The target is a bacterial ASCH domain-containing protein.

Target sequence: MSETETARSSESYWADFLSETGRAEDTPLYDVFHFDDNERDADELAALVLRGTKRATASLQCEYGDDSKRAPMPGDLSVVTTWAGAPVCIIETTAVDVTGFDDVDEDFAAAEGEGDGSLRHWREVHEAYFGRVCERLGREPSDGMPVVCERFRVVYPER

Starting binder sequence: SELLEALARYMESMQKKNKKEMARLAKALEEDPTDENREAYDRAQARQETNYGYALERYEEVAQ

Backbone model:
């Protein structure tokens, strides 16, 4: 099966969501995305979201704007996919706060649900991950760099 | 509604951070009035107005 068929699957998945939940056909879709920068983590994190363990995600503010999409805001709907692009679930953004990297707290780290859920683990993983993002963008990482702290819930499939 | 409350909190947080950013950029421009500092101020202001506008539009739509 081709990447084209996977893309159509996300479009069909979105259409099914709108139909089954009674939402308007012109309901905005914010994004279709996978987590992280590799297949194993992308698939694992998507599974954590579907199970309800992962209820938040973090990104750098510098990834948004200009030639890129705007930052997420409450009410946004997105399709979470596997690395290969197969739809897993639809999430609704419920809160967004922008904080300095050093100011991300234990409550948010626990909501991300990665590893043992601790702030120490969160900082270790995200320092490495955001370092790679900064390198790709030609930016210097810093302790005060703005982090988009997004909370969400799964709205499809329904329970 | 929960979404209206979430949008209100988001907008309030954005305004506080925007105010701090503009104060910092205004001070930098006052202390060193270069074209670079002027442009940084203007870009930040335009971006902030655009982003706040998106949130306000949704807030008003949801409130209907």
């Amino acid at each position: 099966m081709s990447e084209t068929e996977t893309a159509r699957s996300s479009e069909s998945y979105w259409a099914d969501f709108l139909s089954e939940t009674g939402r308007a056909e012109d309901t905005p879709l914010y994004d279709v995305f996978h987590f992280d920068d590799n297949e194993r983590d992308a698939d694992e994190l998507a599974a954590l979201v579907l199970r309800g363990t992962k209820r938040a995600t973090a990104s750098l503010q510098c990834e948004y704007g200009d030639d890129s999409k705007r930052a997420p805001m409450p009410g946004d709907l997105s399709v979470v996919t596997t690395w290969a692009g197969a739809p897993v679930c639809i999430i609704e953004t419920t809160a967004v706060d922008v904080t300095g990297f050093d100011d991300v707290d234990e409550d948010f780290a626990a909501a991300e649900g990665e590893g043992d859920g601790s702030l120490r683990h969160w900082r270790e993983v995200h320092e490495a991950y955001f370092g790679r993002v900064c390198e790709r963008l030609g930016r210097e990482p810093s302790d005060g760099m703005p982090v988009v702290c997004e909370r969400f819930r799964v709205v499809y499939p329904e329970r | 509604s929960e979404l209206l409350e979430a949008l209100a909190r988001y907008m309030e947080s954005m305004q506080k951070k925007n105010k701090k950013e503009m104060a910092r950029l205004a001070k930098a421009l006052e202390e060193d009035p270069t074209d670079e500092n002027r442009e940084a101020y203007d870009r930040a202001q335009a971006r902030q107005e655009t982003n706040y506008g998106y949130a306000l539009e949704r807030y008003e739509e949801v409130a209907q």

All structures and outcomes here are computed predictions, judged at the binding interface, and none is measured.

## Variant 1: Y10M

Q: Tyr10, on the binder's first helix, rests against target Met73, Pro74 and Val96. Would Y10M be expected to make binding worse or better?

A: Worse, by prediction. Met10 still reaches target Met73 and Val96 but leaves Pro74. Binder Ser13 and Lys17 gain contacts, while binder Glu2 and Leu3 lose some. A flexible chain probably covers this nonpolar patch less well than a flat ring. The starting design remains the parent, the design on which the next mutation is made.

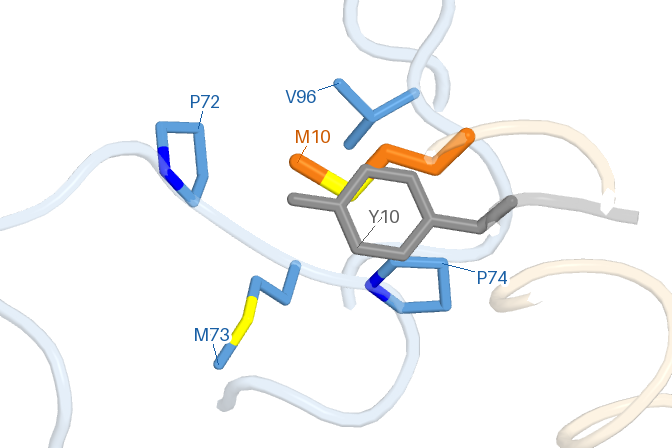
Y10M beside target Pro72, Met73, Pro74 and Val96, with the old side chain gray, the new one orange and target residues blue. These views use one predicted model apiece and draw its polar contacts as dashes; only those that persist from model to model count as bonds in the text.

## Variant 2: K17A

Q: Binder Lys17, further along the first helix, lies against target Val98. Which bin does K17A fall into: stronger binder, weaker binder, or no change?

A: Stronger binder, as modelled. Ala17 keeps the contact, and the binder shifts on the target. Binder Tyr10 now reaches target Val98, and binder Ser13 meets target Asp97 and hydrogen bonds to the Val98 backbone. Contacts with target Arg153 and Gly75 are lost. A small side chain may let the helix settle more snugly along this strand. K17A is carried forward.

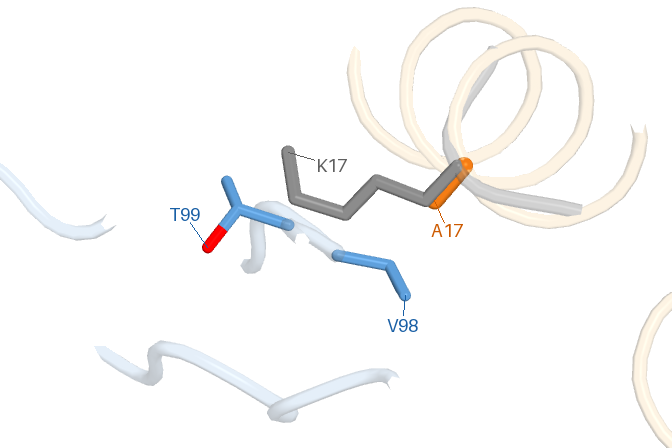
K17A near target Val98 and Thr99, with the old binder laid onto the new pose.

## Variant 3: Y54H

Q: Tyr54, on the binder's second helix, leans on target Arg70. What happens to binding when the binder carries Y54H?

A: Predicted binding stays about level. His54 also leans on target Arg70, so a smaller ring seems adequate beside this loop. The parent keeps Tyr54.

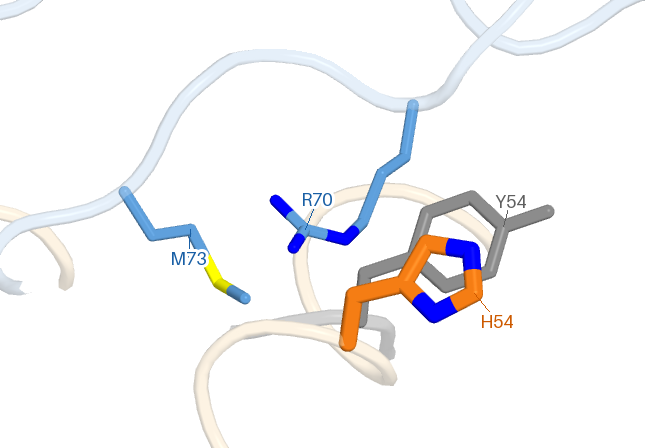
Y54H with target Arg70 and Met73.

## Variant 4: R58L

Q: Arg58, late in the binder's second helix, touches target Met73 and forms a salt bridge with target Asp76, close to the like charge of target Arg70. Does R58L raise binding?

A: It doesn't; it lowers predicted binding sharply. The binder can no longer be placed reliably on the target, so its new contacts are unknown. Leucine may be a poor match for such charged surroundings. The mutation is dropped.

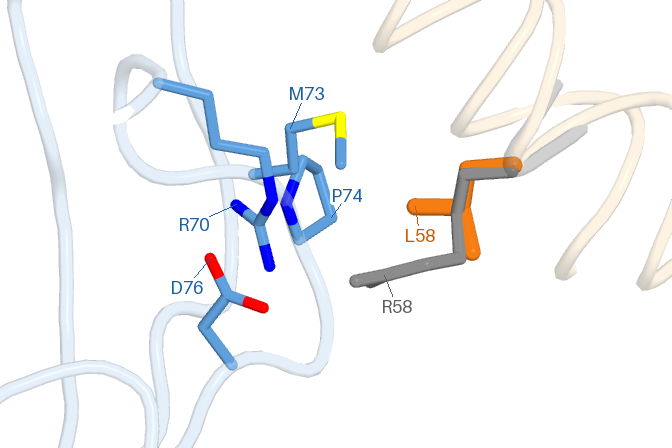
R58L laid onto the parent's pose, with target Arg70, Met73, Pro74 and Asp76.

## Variant 5: A6V

Q: Ala6, early in the binder's first helix, sits against target Pro74. Hypothetically, would A6V make binding worse or better?

A: Neither, in the prediction. Val6 holds on to target Pro74 and also reaches Ala95 on a nearby target strand. There appears to be room for the larger group, but little reward. The parent is unchanged.

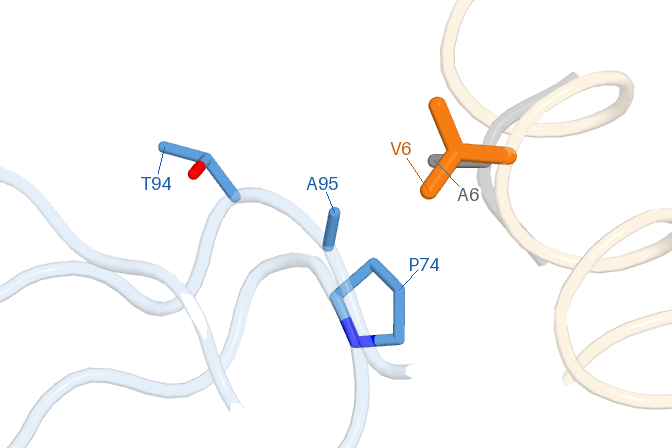
A6V with target Pro74, Thr94 and Ala95.

## Variant 6: R47H

Q: Arg47, on the binder's second helix, touches target Cys62, hydrogen bonds to the target's Tyr64 backbone and pairs with its Asp66, while lying near its positive Arg139. Is the H47 variant, R47H, a stronger binder, a weaker one, or unchanged?

A: Essentially unchanged, as computed. His47 keeps only the contact with target Cys62. Relief from charge repulsion may offset the lost polar bonds. The parent keeps Arg47.

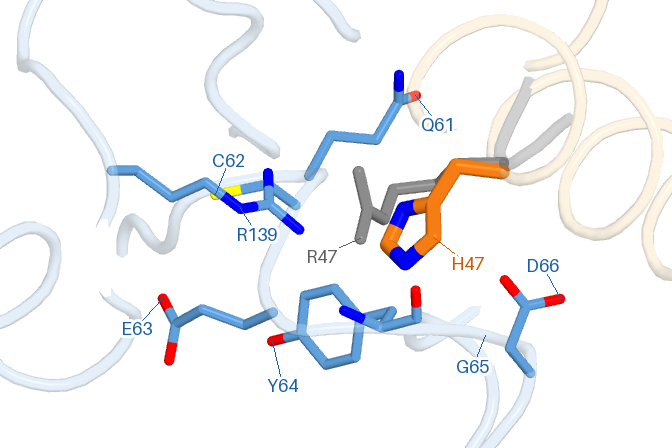
R47H with the target stretch from Gln61 to Asp66 and target Arg139.

## Variant 7: R43P

Q: Binder Arg43, a turn earlier on that helix, lies against target Arg139 although both are positive. What does R43P do to binding?

A: Binding is predicted to stay level. Pro43 makes no lasting contact with the target. Proline usually strains a helix, so either that cost is small here or removing the repulsion balances it. The mutation is not kept.

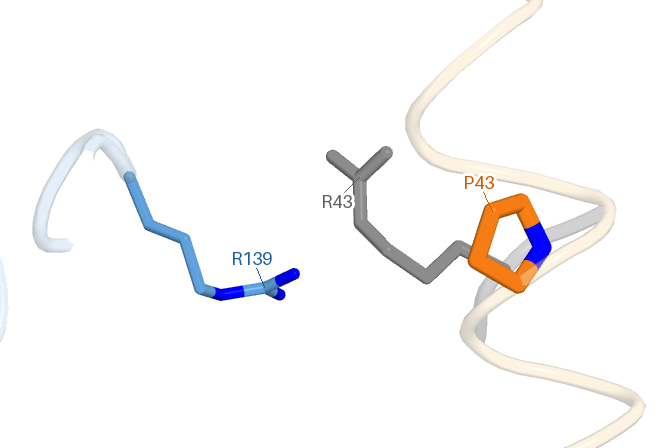
R43P with target Arg139.

## Variant 8: Y10W

Q: In the parent, binder Tyr10 touches target Met73, Pro74, Val96 and Val98. Does Y10W raise binding?

A: It doesn't; modelled binding falls. Trp10 keeps those partners and adds target Ala71 and Asp97, but binder Met14 leaves target Val98 and binder Arg43 leaves target Arg139. The bulkier ring may gain its contacts at the expense of the surrounding fit. With methionine also worse, tyrosine seems well sized for this patch, and it stays.

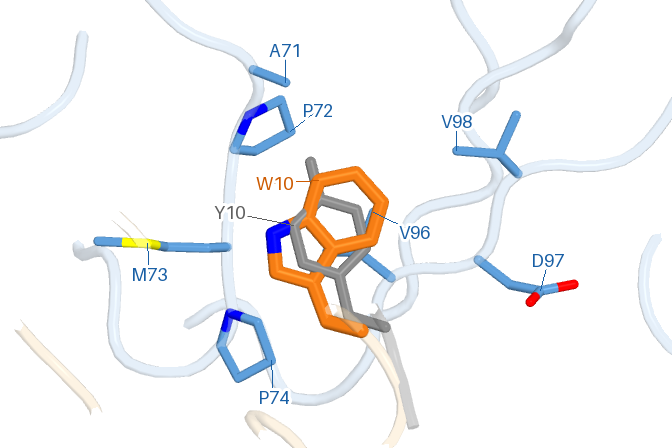
Y10W with target Ala71 to Pro74 and Val96 to Val98.

## Variant 9: Y54V

Q: The ring of binder Tyr54 rests on target Arg70. Would Y54V make binding worse or better?

A: Neither is predicted. Val54 touches target Met73 instead, and binder Arg47 picks up target Gln61. Since histidine and valine both serve, this position does not seem to depend on a ring. The parent stands.

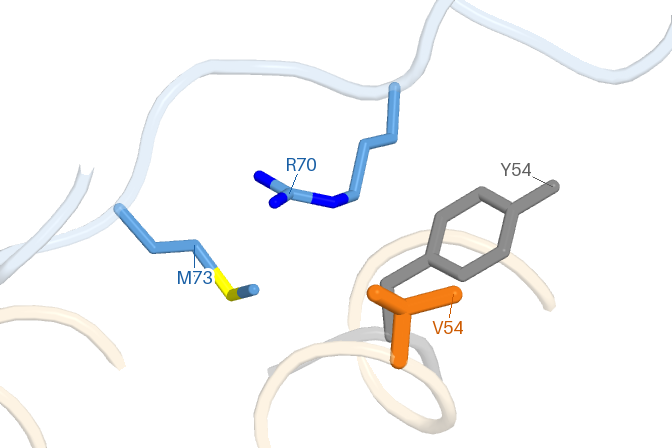
Y54V with target Arg70 and Met73.

## Variant 10: R43K

Q: Binder Arg43 meets the like charge of target Arg139. Where does R43K belong: stronger binder, weaker binder, or no change?

A: No change, as modelled. Lys43 is still positive but has no steady partner on the target. Together with the proline result, this suggests that position 43 contributes little. The parent keeps Arg43.

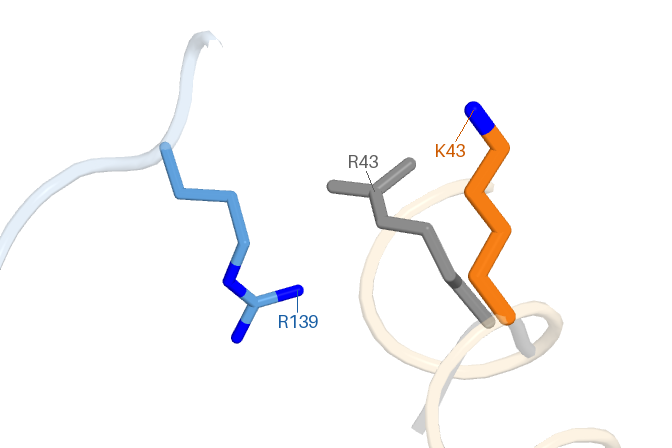
R43K with target Arg139.

## Variant 11: R47N

Q: Binder Arg47 engages target Cys62, Asp66 and the Tyr64 backbone, with target Arg139 close by. What happens to binding with R47N?

A: Predicted binding improves. Asn47 keeps the hydrogen bond to the target's Tyr64 backbone and gives up the rest, including the salt bridge and the nearby like charge. Binder Asn51 now bonds to the same backbone and touches target Gln61. Binder Ala17 gains target Thr99, while binder Tyr10 loses target Met73.

A short, neutral amide may let the helix approach this loop more closely. Histidine also removes the arginine but loses the backbone bond, which could explain why it brings no gain. R47N joins K17A in the parent.

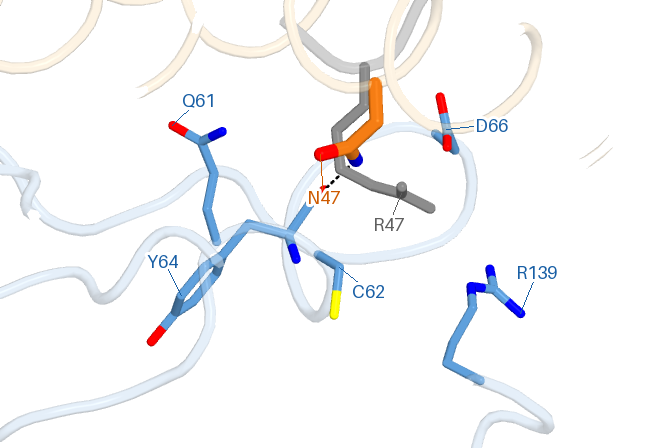
R47N with target Gln61, Cys62, Tyr64, Asp66 and Arg139.

## Variant 12: N18S

Q: Asn18, on the binder's first helix, hydrogen bonds to target Gln61. Does N18S raise binding?

A: It doesn't; computed binding is flat. The shorter Ser18 has no stable target contact. Hydrogen bonds appear from binder Glu21 to target Ser142 and from binder Thr50 to target Asp66, and binder Tyr10 regains target Met73. These may make up for the loss. The parent keeps Asn18.

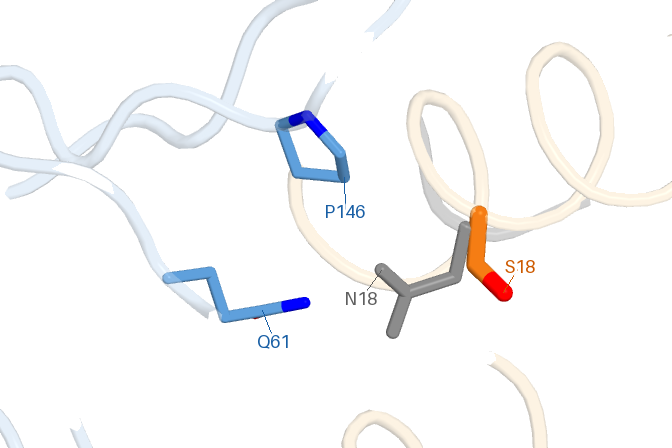
N18S with target Gln61 and Pro146.

## Variant 13: R9Y

Q: Arg9, on the binder's first helix, forms a salt bridge with target Asp97. Hypothetically, is binding worse or better with R9Y?

A: Neither, by prediction. Tyr9 lies against target Asp97 and hydrogen bonds to it, and binder Tyr10 again meets target Met73. One way of engaging the aspartate apparently substitutes for another. The parent is unchanged.

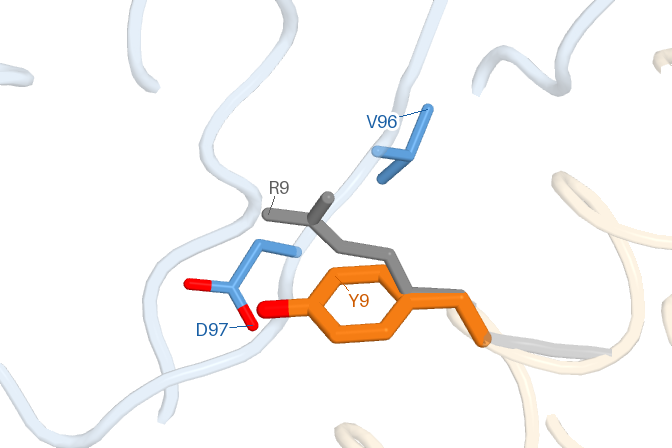
R9Y with target Val96 and Asp97.

## Variant 14: L7I

Q: Leu7, on the binder's first helix, helps cover target Pro74. Does L7I give a stronger binder, a weaker binder, or no change?

A: No real change is predicted. Ile7 covers the same proline, and binder Tyr10 touches target Met73. The two isomers probably offer a similar nonpolar surface. Leu7 stays.

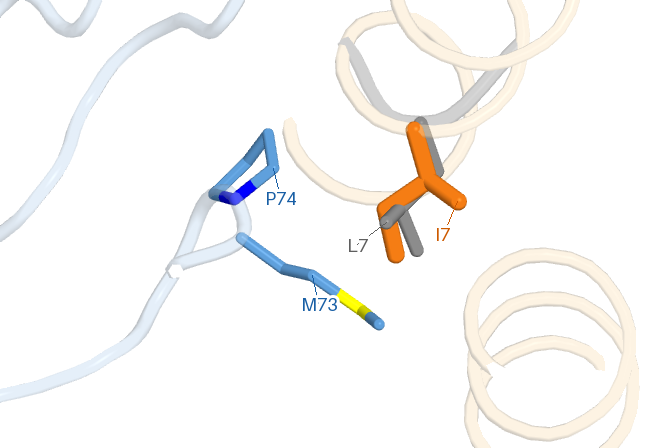
L7I with target Met73 and Pro74.

## Variant 15: E21I

Q: Glu21, on the binder's first helix, rests against target Pro146. What becomes of binding when the binder carries E21I?

A: Predicted binding deteriorates greatly. Ile21 still touches the proline, but binder Met14, Ala17 and Asn18 lose their contacts with target Val98, Thr99 and Gln61, respectively. Binder Tyr10 and Tyr54 gain contacts around target Met73. Isoleucine branches next to the backbone and has no polar group, and either feature might unsettle this part of the interface. The mutation is dropped.

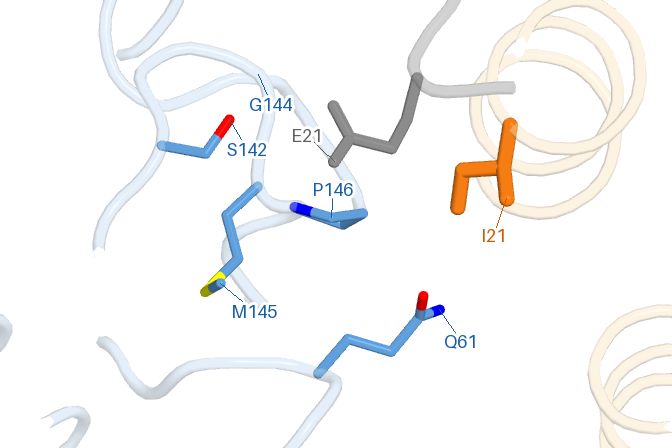
E21I with target Gln61, Ser142, Gly144, Met145 and Pro146.

## Variant 16: R58E

Q: Binder Arg58 still touches target Met73 and pairs with target Asp76, near target Arg70. Does the charge reversal R58E raise binding?

A: It doesn't; modelled binding is flat. Glu58 keeps target Met73 without the salt bridge, and binder Tyr10 also meets that methionine. Losing the bridge therefore cannot alone explain the large drop with leucine. A polar side chain of either charge may be what suits a site between target Arg70 and Asp76. The parent keeps Arg58.

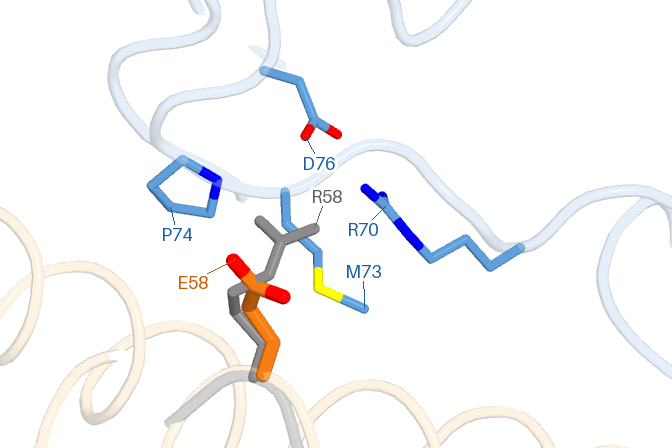
R58E with target Arg70, Met73, Pro74 and Asp76.

## Variant 17: A55G

Q: Ala55, on the binder's second helix, only grazes target Met73. Would A55G make binding worse or better?

A: Neither, as computed. Gly55 remains at the fringe of target Met73, which binder Tyr10 now touches. The alanine methyl group seems to add little to the interface. The parent stands.

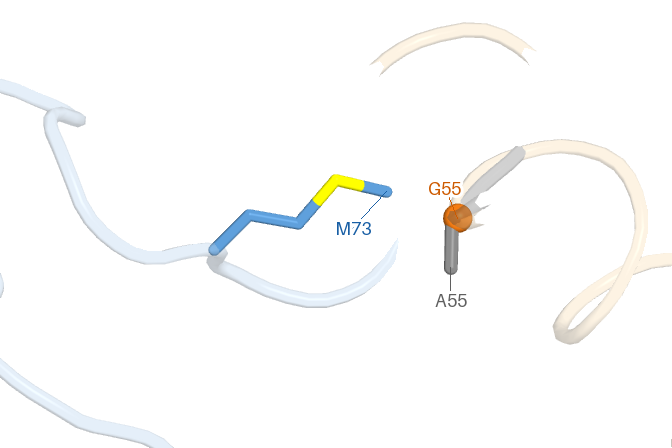
A55G with target Met73.

## Variant 18: A55L

Q: Binder Ala55 is just within reach of target Met73. Which bin takes the larger side chain of A55L: stronger binder, weaker binder, or no change?

A: No change, in the prediction. Leu55 makes full contact with target Met73. Binder Tyr10 gains target Met73 and Pro74, plus a hydrogen bond to the target's Pro72 backbone. The contacts do not explain why these additions bring no benefit. Ala55 stays.

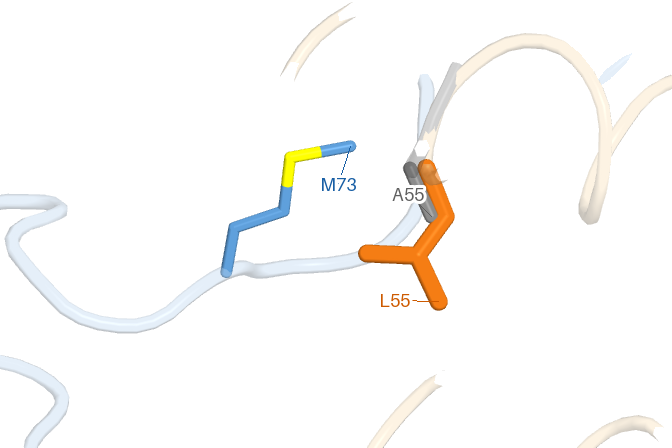
A55L with target Met73.

## Variant 19: E21Y

Q: Binder Glu21 has target Pro146 as its partner. What happens to binding with E21Y?

A: Binding is expected to stay about level. Tyr21 spreads over target Gly144, Met145 and Pro146, and binder Arg24 forms a salt bridge with target Asp102. Position 21 thus seems to tolerate both added bulk and loss of charge, which points to shape or lack of polarity as the trouble with isoleucine. The parent keeps Glu21.

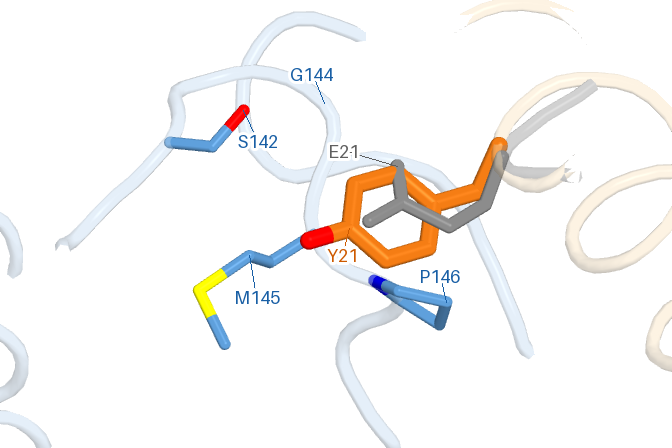
E21Y with target Ser142, Gly144, Met145 and Pro146.

## What the target wants

The best design of the series is variant 11, which carries K17A and R47N. It is predicted to bind far better than the starting design, and its interface is modelled with confidence.

Final binder sequence: SELLEALARYMESMQKANKKEMARLAKALEEDPTDENREAYDRAQANQETNYGYALERYEEVAQ

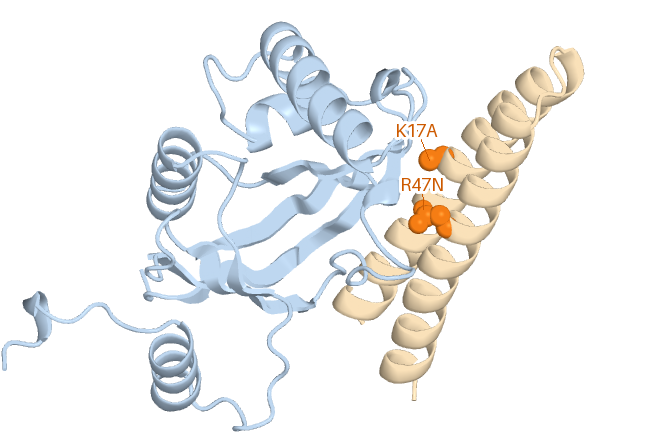
The final complex, with the target pale blue, the binder pale orange and the changed binder side chains, Ala17 and Asn47, as orange spheres.

On the binder's first helix, the predictions favor a close fit along the target strand from Val96 to Thr99. That means a small residue at position 17 and tyrosine at 10, accompanied in the final model by binder Ser13 bonding to the strand's backbone and binder Met14 resting on target Val98. Nonpolar side chains at binder positions 3, 6 and 7 cover target Pro74.

On the second helix, they favor a short, neutral hydrogen bonding residue at 47, which joins binder Asn51 on the target's Tyr64 backbone. At binder position 58 they favor a polar side chain, with arginine and glutamate faring alike.

The predictions argue against methionine or tryptophan at binder position 10, lysine at 17, and above all isoleucine at 21 and leucine at 58. Binder positions 6, 7, 9, 18, 43, 54 and 55 accept the substitutions tried with little effect, and extra contacts alone are no guarantee of stronger predicted binding.